The target was an Asp23/Gls24 family envelope stress response protein from Pseudonocardiaceae.

Target sequence: MTARQDLTREILAALSKVDGLRPSTPSTVSAASWVPWDWDSLAVEIGEDLVRVQVVATKLPLPALLGKANAVIRPVLARTELATARLEIVVTDVDRTAFKRDSRHRSDA

Starting nanobody, numbered sequentially along the chain: EVQLVESGGGLVQPGGSLRLSCAASGFTFSSSYMSWVRQAPGKGLEWIGVILRAGNTPYNPSLKSLVTISRDNSKNTLYLQMNSLRAEDTATYYCARFLYDFGSYGKADLDIWGQGTTVTVSS

The predicted pose of the binder on its target:
């Protein structure tokens, strides 16, 4: 029980090392705005044989970012009973800043 | 029709324990995040916790030692176990579906609510 909460924290810490990914959080909260949610922790699901981490990409390309996310999270899992668990890194959105290019490309419009 | 029906409320003595149930129908329970919320008389809503699909359960830190949320997907039922009850735990207890849409434009909401079950802690 405590190990699962500690593991969530360690996964989030590892994910924070990947420039271009952040934990998924809602952009708006309606009727639940009064709840003091730990939004980052809700992005991490830990089951008996599955670890799922839901992320938003703020940079491209995705294959490189996801490879880096796998490389930083796998060692965290390897130190636990979840060493052989399925690791799913799910991109739930791509922030518009990931598409940001130099605005000079649009200057002749 | 989507429904959540709470049961198990009633009168309990201080220090006692009580288990609440929430029967769900009309949606895929096993794929849903579920939550318990309470409201003491004359007070606002207080979140108790949420249970995720994989079974991990973030709790309100102030209630963490007093409550346990569990689910039985084969029975489409959510549970709330409460221990060491005190007078301040007197409230209407609601079961709710937690809609969490991941992403930049997503929302988080308690979108489907039961009618509640009343727990009274009194000597």

All structures and binding outcomes described here were computed rather than measured.

The first variant, N56H in CDR2, was predicted to bind more weakly than the starting design. The binder's Asn56 had formed a hydrogen bond to the backbone of target Val44, whereas the histidine variant could not be placed reliably on the target. A bulkier ring may have been unable to stand in for the small amide, although there was no dependable structure to support this. The starting design remained the incumbent, the best design so far.

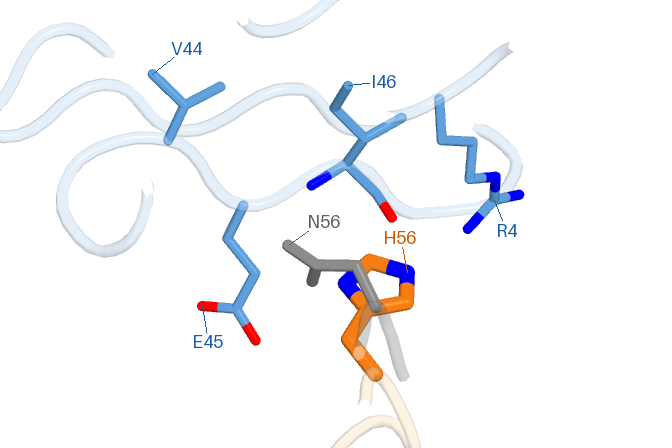
N56H is shown with the old side chain in gray, the new one in orange, and target Arg4, Val44, Glu45 and Ile46 in blue. Dashes in these pictures mark polar contacts in a single prediction; the text goes by what most predictions agree on, which may be fewer bonds.

With A54L, also in CDR2, the modelled interaction got much stronger. Alanine had touched only target Glu45, but leucine also reached Ile46, Gly47 and Leu50. The backbone of binder Arg53 gained a hydrogen bond to Glu45, while binder Tyr33 and Lys64 lost theirs to target Glu45 and Gln5, respectively. Covering the nonpolar patch probably outweighed those losses. This variant became the incumbent.

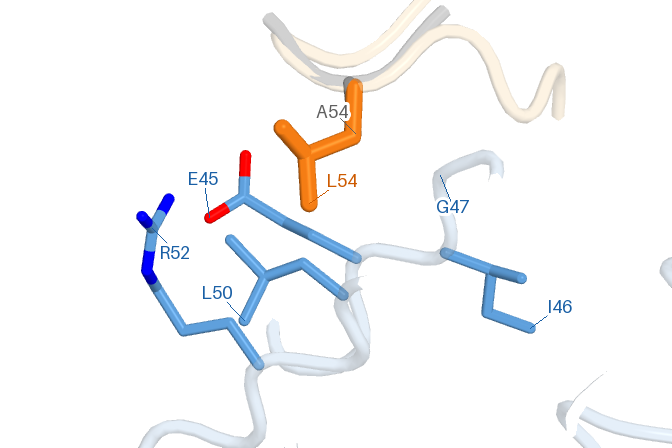
A54L is shown beside target Glu45, Ile46, Gly47 and Leu50.

The CDR2 substitution L52N came out far behind in the prediction. Leucine had rested against target Leu42 and Glu45, and asparagine exchanged that packing for a hydrogen bond to the Val44 backbone. Nearby, binder Tyr33 and Val50 picked up contact with Leu42, but Tyr33, Arg53 and Asn56 each lost an interaction with Glu45. A polar bond was apparently a poor replacement for the nonpolar bulk supporting this region.

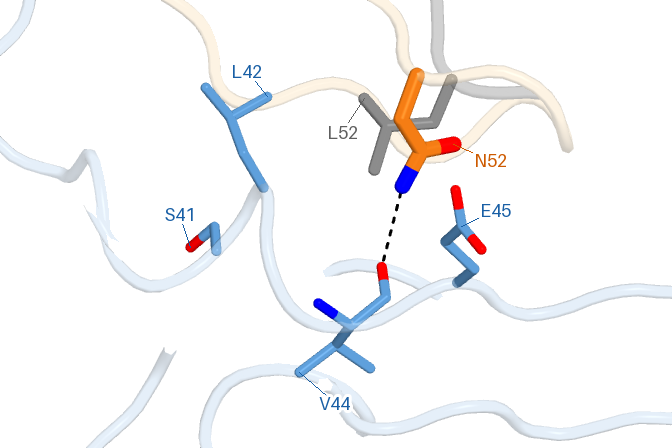
L52N appears with target Ser41, Leu42, Val44 and Glu45.

D109E, in CDR3, left predicted binding essentially unchanged. Aspartate and glutamate both hydrogen-bonded to target Ser30, suggesting that this site could accommodate the same charge on a longer side chain. An added contact between binder Pro58 and target Leu42 brought no evident benefit, and the substitution was not kept.

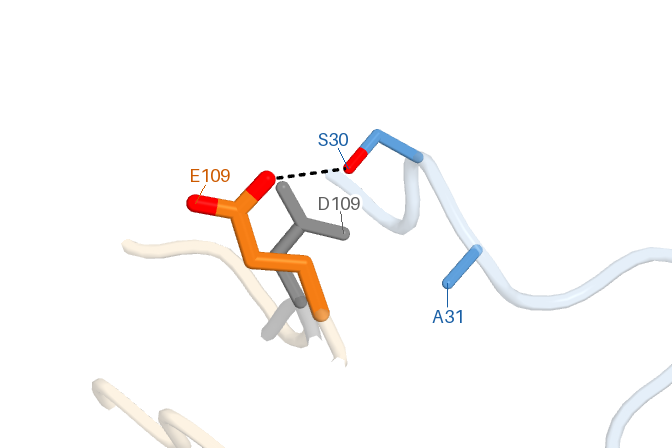
D109E is shown next to target Ser30 and Ala31.

The CDR3 variant Y105N came out about level with the incumbent in the prediction. Tyrosine had only grazed target Ser27, and asparagine did the same, so the aromatic ring seemed to contribute little to the interface. The incumbent was retained.

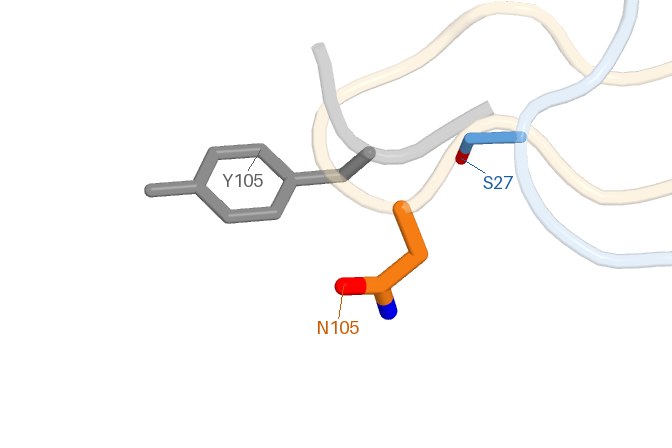
Y105N is shown near target Ser27.

A variant combining L99S, S104P and Y105N in CDR3 was predicted to bind more tightly. Position 99 had no persistent target contact with either residue, and position 105 still only brushed target Ser27. Ser104 had hydrogen-bonded to target Asp93 through both backbone and side chain, whereas proline simply lay against it. Binder Pro58 gained contact with target Leu42, and binder Arg53 lost its backbone hydrogen bond to Glu45.

These contacts did not readily explain the gain. Proline may have stiffened the loop in a useful shape, but neither S104P nor L99S was tested alone. All three substitutions joined A54L in the new incumbent.

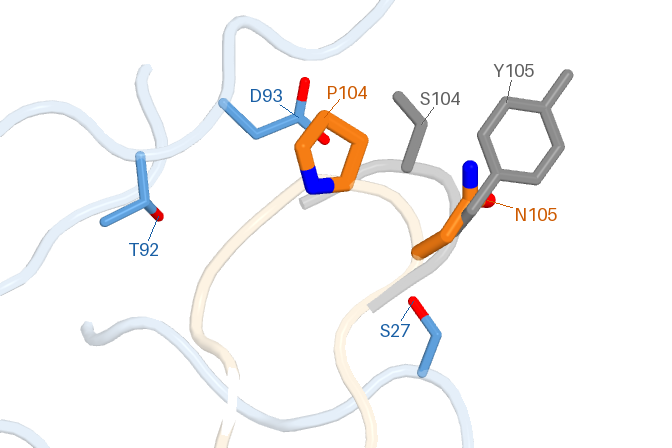
S104P and Y105N appear with target Ser27, Thr92 and Asp93.

G106D, in CDR3, made the modelled interaction much weaker. Glycine had formed main-chain hydrogen bonds with target Ser27 and Thr28. Aspartate added bonds to Ser27 and touched Pro26, but the Thr28 pairing disappeared. Binder Val50 and Phe98 also lost contact with target Trp37, as did Pro58 with Leu42. Making room for a side chain where the backbones ran so close may have shifted the binder.

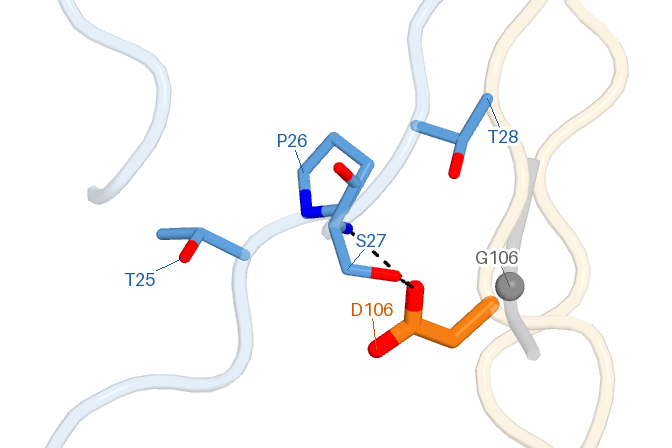
G106D is shown along target Thr25, Pro26, Ser27 and Thr28.

The L54I variant was predicted to bind far worse. In the incumbent, Leu54 contacted target Glu45, Ile46 and Leu50; isoleucine kept the first two but touched Gly47 in place of Leu50. Elsewhere, binder Lys64 regained its hydrogen bond to target Gln5, and Pro58 lost contact with target Leu42. Since these isomers are similarly hydrophobic, shape was the likely cause: leucine branches farther from the backbone, which apparently suited the reach to Leu50.

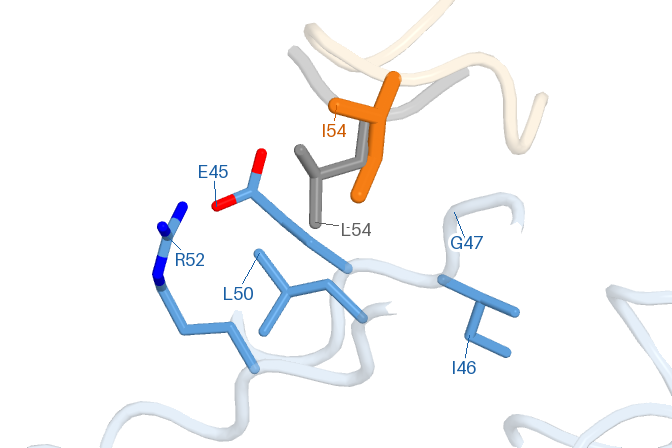
L54I appears beside target Glu45, Ile46, Gly47 and Leu50.

At the same position, L54S also fell far behind in the prediction. No reliable binding arrangement emerged to compare with leucine's contacts to target Glu45, Ile46 and Leu50. Serine is short and polar, and presumably offered neither the reach nor the nonpolar surface that this patch favored.

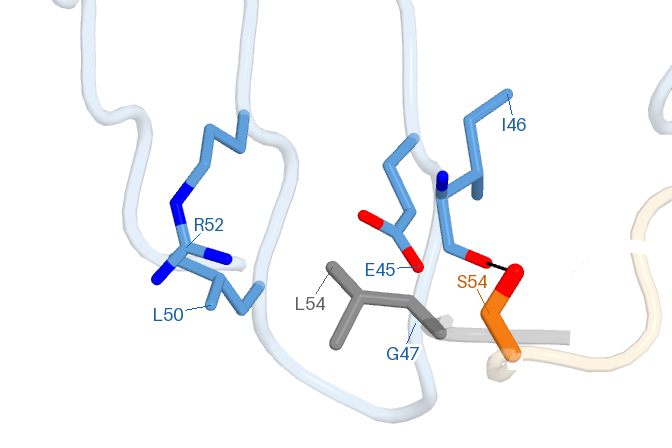
L54S is shown with target Glu45, Ile46, Gly47 and Leu50.

Lengthening a CDR2 amide with N56Q gave much weaker predicted binding. In this incumbent, Asn56 hydrogen-bonded to the backbones of target Val44 and Ile46 and lay against Glu45 and Ile46. Glutamine kept the Ile46 interactions and found Thr8, but gave up Val44 and Glu45. Binder Tyr33, Leu52 and Pro58 lost contacts too. The extra methylene probably carried the amide out of register with the target strand.

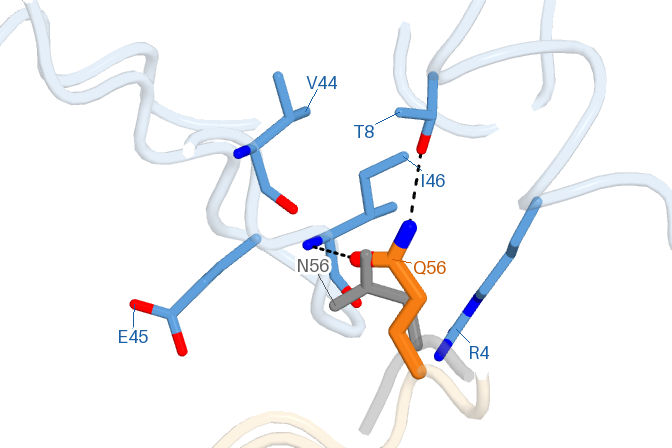
N56Q appears with target Thr8, Val44, Glu45 and Ile46.

L54D and P58V in CDR2, together with F102T in CDR3, produced a variant that was far inferior by the computed score. Leu54 had covered the patch around target Leu50, Pro58 had touched Leu42, and Phe102 had rested on Ser24, Ala43, Gln54 and Thr92. The variant had no trustworthy modelled pose. Placing a charge on the nonpolar patch was a plausible liability, but the three effects could not be separated.

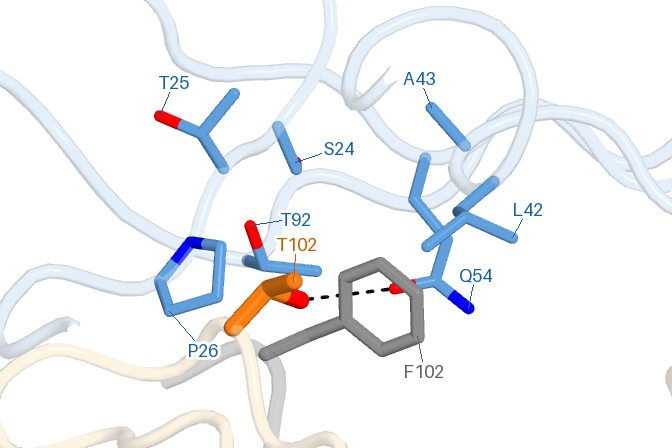
F102T is shown among target Ser24, Ala43, Gln54 and Thr92.

The CDR3 combination F102K, P104R and G106S was predicted to bind worse. Lys102 lost the ring's packing against target Ser24 and Ala43, but formed a salt bridge with Glu45 and hydrogen bonds to Gln54 and the Leu42 backbone. Arg104 added a salt bridge with target Asp93, and Ser106 preserved the main-chain pairing. Binder Tyr33, however, lost its hold on Leu42 and Glu45. The new polar contacts may not have repaid those losses and the cost of stripping water from charged groups.

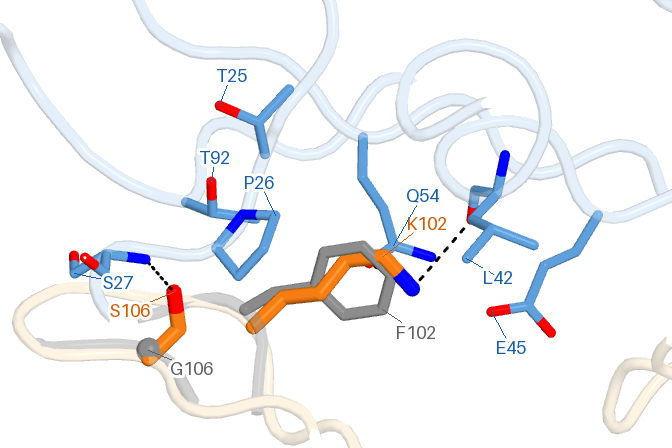
F102K and G106S appear with target Ser27, Leu42, Glu45, Gln54 and Thr92.

When L54S was combined with the CDR3 substitutions F102P and D109A, the modelled interaction became far weaker. The variant removed two large packing side chains along with Asp109, which had touched target Ser30 and hydrogen-bonded to the Ala31 backbone. Its placement was too uncertain to assign new contacts. Because L54S alone had caused a large setback, the result said little about the other two substitutions.

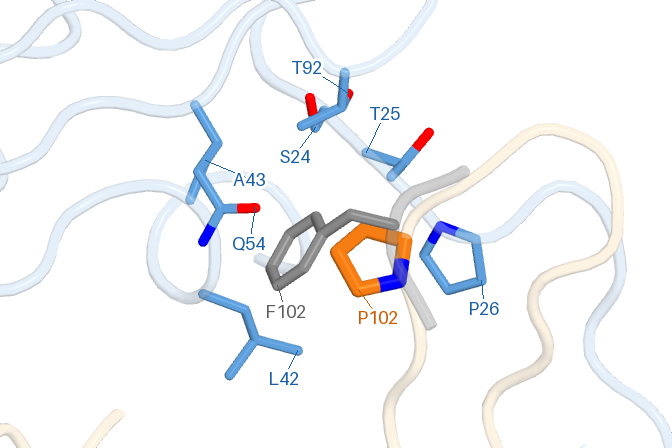
F102P is shown with target Ser24, Ala43, Gln54 and Thr92.

A108V, in CDR3, was predicted to bind much more weakly. Like alanine, valine sat against target Pro26 and Trp39 and paired with the backbones of Thr28 and Ser30. Binder Gly106 even gained a hydrogen bond to target Ser27, but binder Tyr100 lost contact with Trp39. The branched side chain may have crowded a site shared with Tyr100, although the contacts hardly accounted for so large an effect.

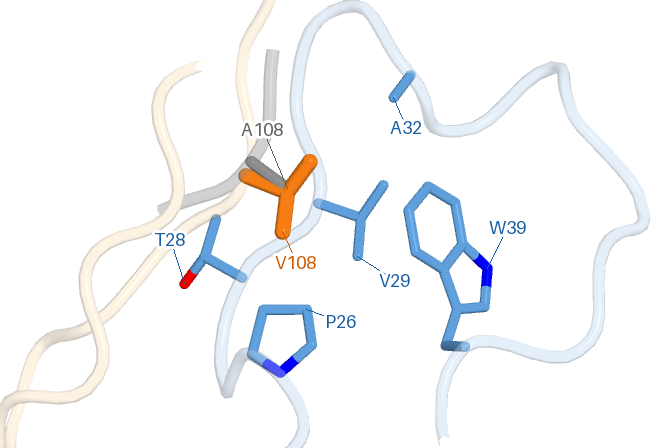
A108V appears beside target Pro26, Thr28 and Trp39.

Removing a CDR3 hydroxyl with Y100F put the variant behind in the prediction. Tyrosine had contacted target Pro26, Trp39 and Leu42, and phenylalanine no longer reached Trp39. Binder Asp109 lost its bond to the target Ala31 backbone, though binder Arg53 and Gly106 gained backbone hydrogen bonds. The hydroxyl had no hydrogen bond to the target in the incumbent, so it may instead have helped to fill the site or orient the ring.

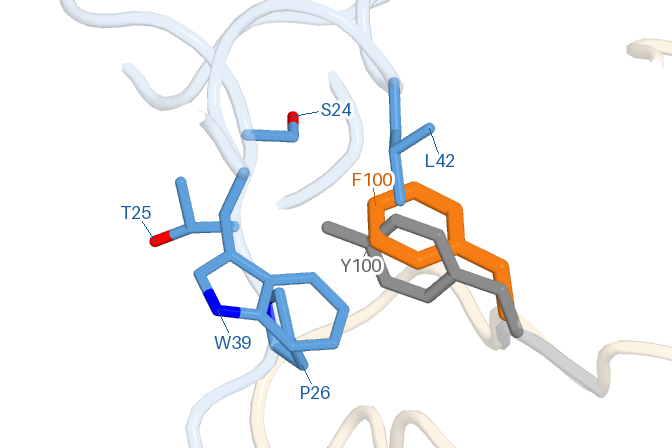
Y100F is shown among target Pro26, Trp39 and Leu42.

A variant carrying Y33H, Y59T and G106S, one in each CDR, was far inferior by the computed score. Tyr33 had hydrogen-bonded to the backbone of target Leu42 and leaned on Glu45, whereas histidine only skimmed Glu45. Thr59 made marginal contact with target Gln5 where tyrosine had made nothing lasting, and Ser106 kept the pairing with target Ser27 and Thr28. Binder Tyr100 also lost its packing against Pro26 and Trp39. This variant alone could not show which substitution was responsible.

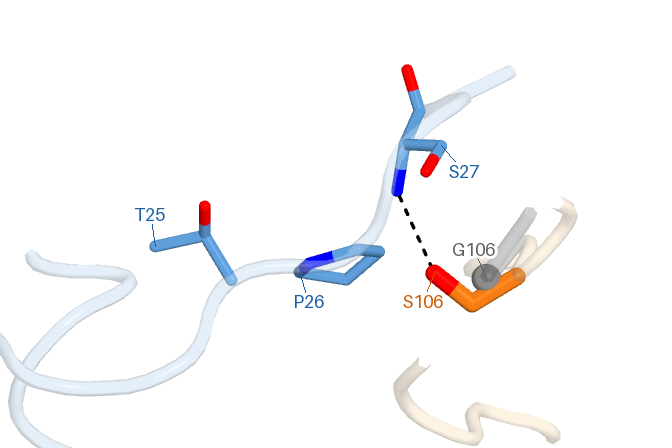
G106S appears along target Thr25, Pro26 and Ser27.

With K107Y in CDR3, the modelled interaction got weaker. Both side chains lay against target Thr28, and the only contact lost was the hydrogen bond from binder Asp109 to the target Ala31 backbone. The rigid ring may have disturbed the neighboring loop, but the contacts gave no firm explanation.

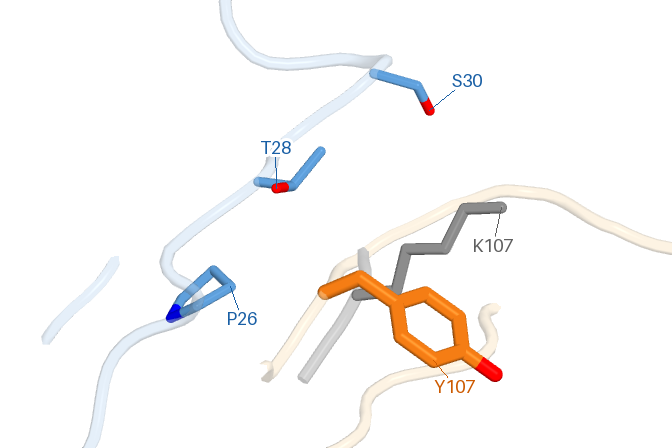
K107Y is shown near target Pro26, Thr28 and Ser30.

T57I in CDR2, combined with F102H and G106D in CDR3, came out behind in the prediction. Position 57 stayed at the fringe of the interface. His102 gained hydrogen bonds to target Ser24, Gln54 and Thr92, while Asp106 again lacked the Thr28 pairing and binder Tyr33 lost its bond to target Leu42. The setback was smaller than with G106D alone, hinting at compensation, perhaps from the histidine, although no variant isolated it.

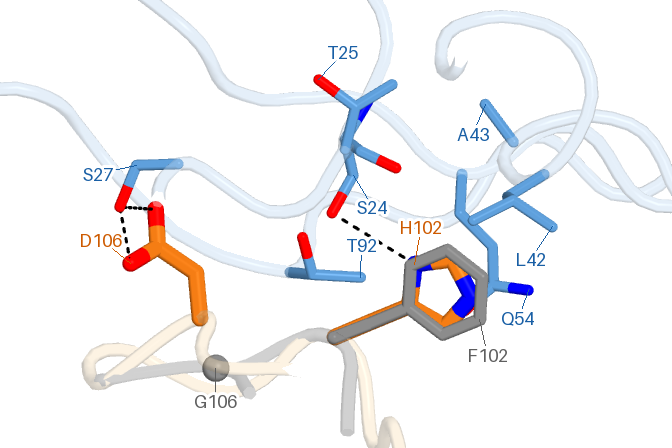
F102H and G106D appear with target Ser24, Ser27, Gln54 and Thr92.

On its own, the CDR1 substitution Y33H was predicted to bind far more weakly. The shorter histidine again lost the hydrogen bond to the target Leu42 backbone and scarcely reached Glu45. Binder Tyr100 bonded to that backbone instead and gave up its packing against Pro26, Trp39 and Leu42, while binder Phe102 gained contact with target Thr25 and Pro26. Tyr33 therefore seemed to help keep CDR3 seated, and its replacement could have sufficed to explain the earlier result with Y59T and G106S.

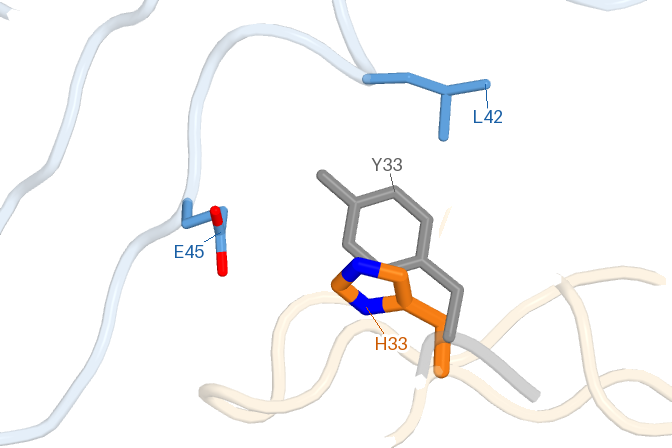
Y33H is shown beside target Leu42 and Glu45.

The best design overall was the incumbent carrying A54L, L99S, S104P and Y105N. It was predicted to bind far more tightly than the starting nanobody, and its interface was modelled with confidence.

Final sequence: EVQLVESGGGLVQPGGSLRLSCAASGFTFSSSYMSWVRQAPGKGLEWIGVILRLGNTPYNPSLKSLVTISRDNSKNTLYLQMNSLRAEDTATYYCARFSYDFGPNGKADLDIWGQGTTVTVSS

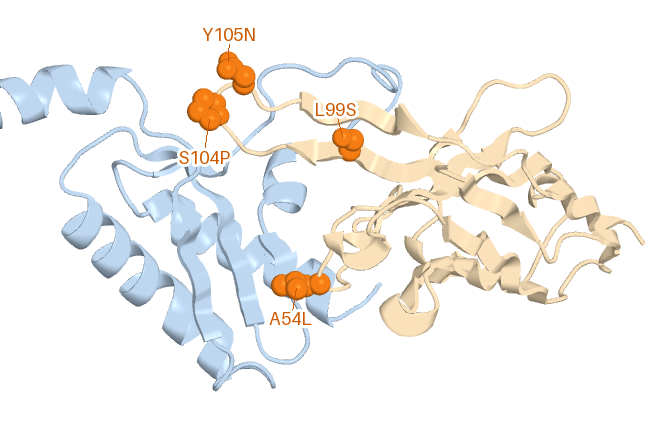
The final complex is shown with the target in pale blue, the binder in pale orange, and the side chains that differ from the start as orange spheres.

Taken together, the predictions favored a binder whose CDR1 and CDR2 fitted closely along target Leu42 to Leu50. This called for leucine at binder position 54 to reach the nonpolar patch, leucine at 52 against Leu42 and Glu45, and asparagine at 56 and tyrosine at 33 to bond with the target backbone. Binder Arg53 supplied a salt bridge to Glu45, and binder Val37, Leu45, Trp47, Val50, Phe98 and Trp113 covered the target's Trp34, Trp37 and Trp39, although these positions were never varied.

In CDR3, the predictions favored small residues, Gly106 and Ala108, for main-chain pairing with target Ser27, Thr28 and Ser30, together with Tyr100 against Pro26 and Trp39, and lysine over tyrosine at 107. Ser99, Pro104 and Asn105 were favored as a set, and Phe102 was replaced only in combinations, leaving its importance uncertain. Position 105 accepted tyrosine or asparagine, and 109 accepted either acidic residue. The changes to avoid, by these predictions, were polar side chains at 52 or 54, aspartate at 106, added bulk at 108, and even seemingly conservative changes of length or shape at 33, 54, 56 and 100.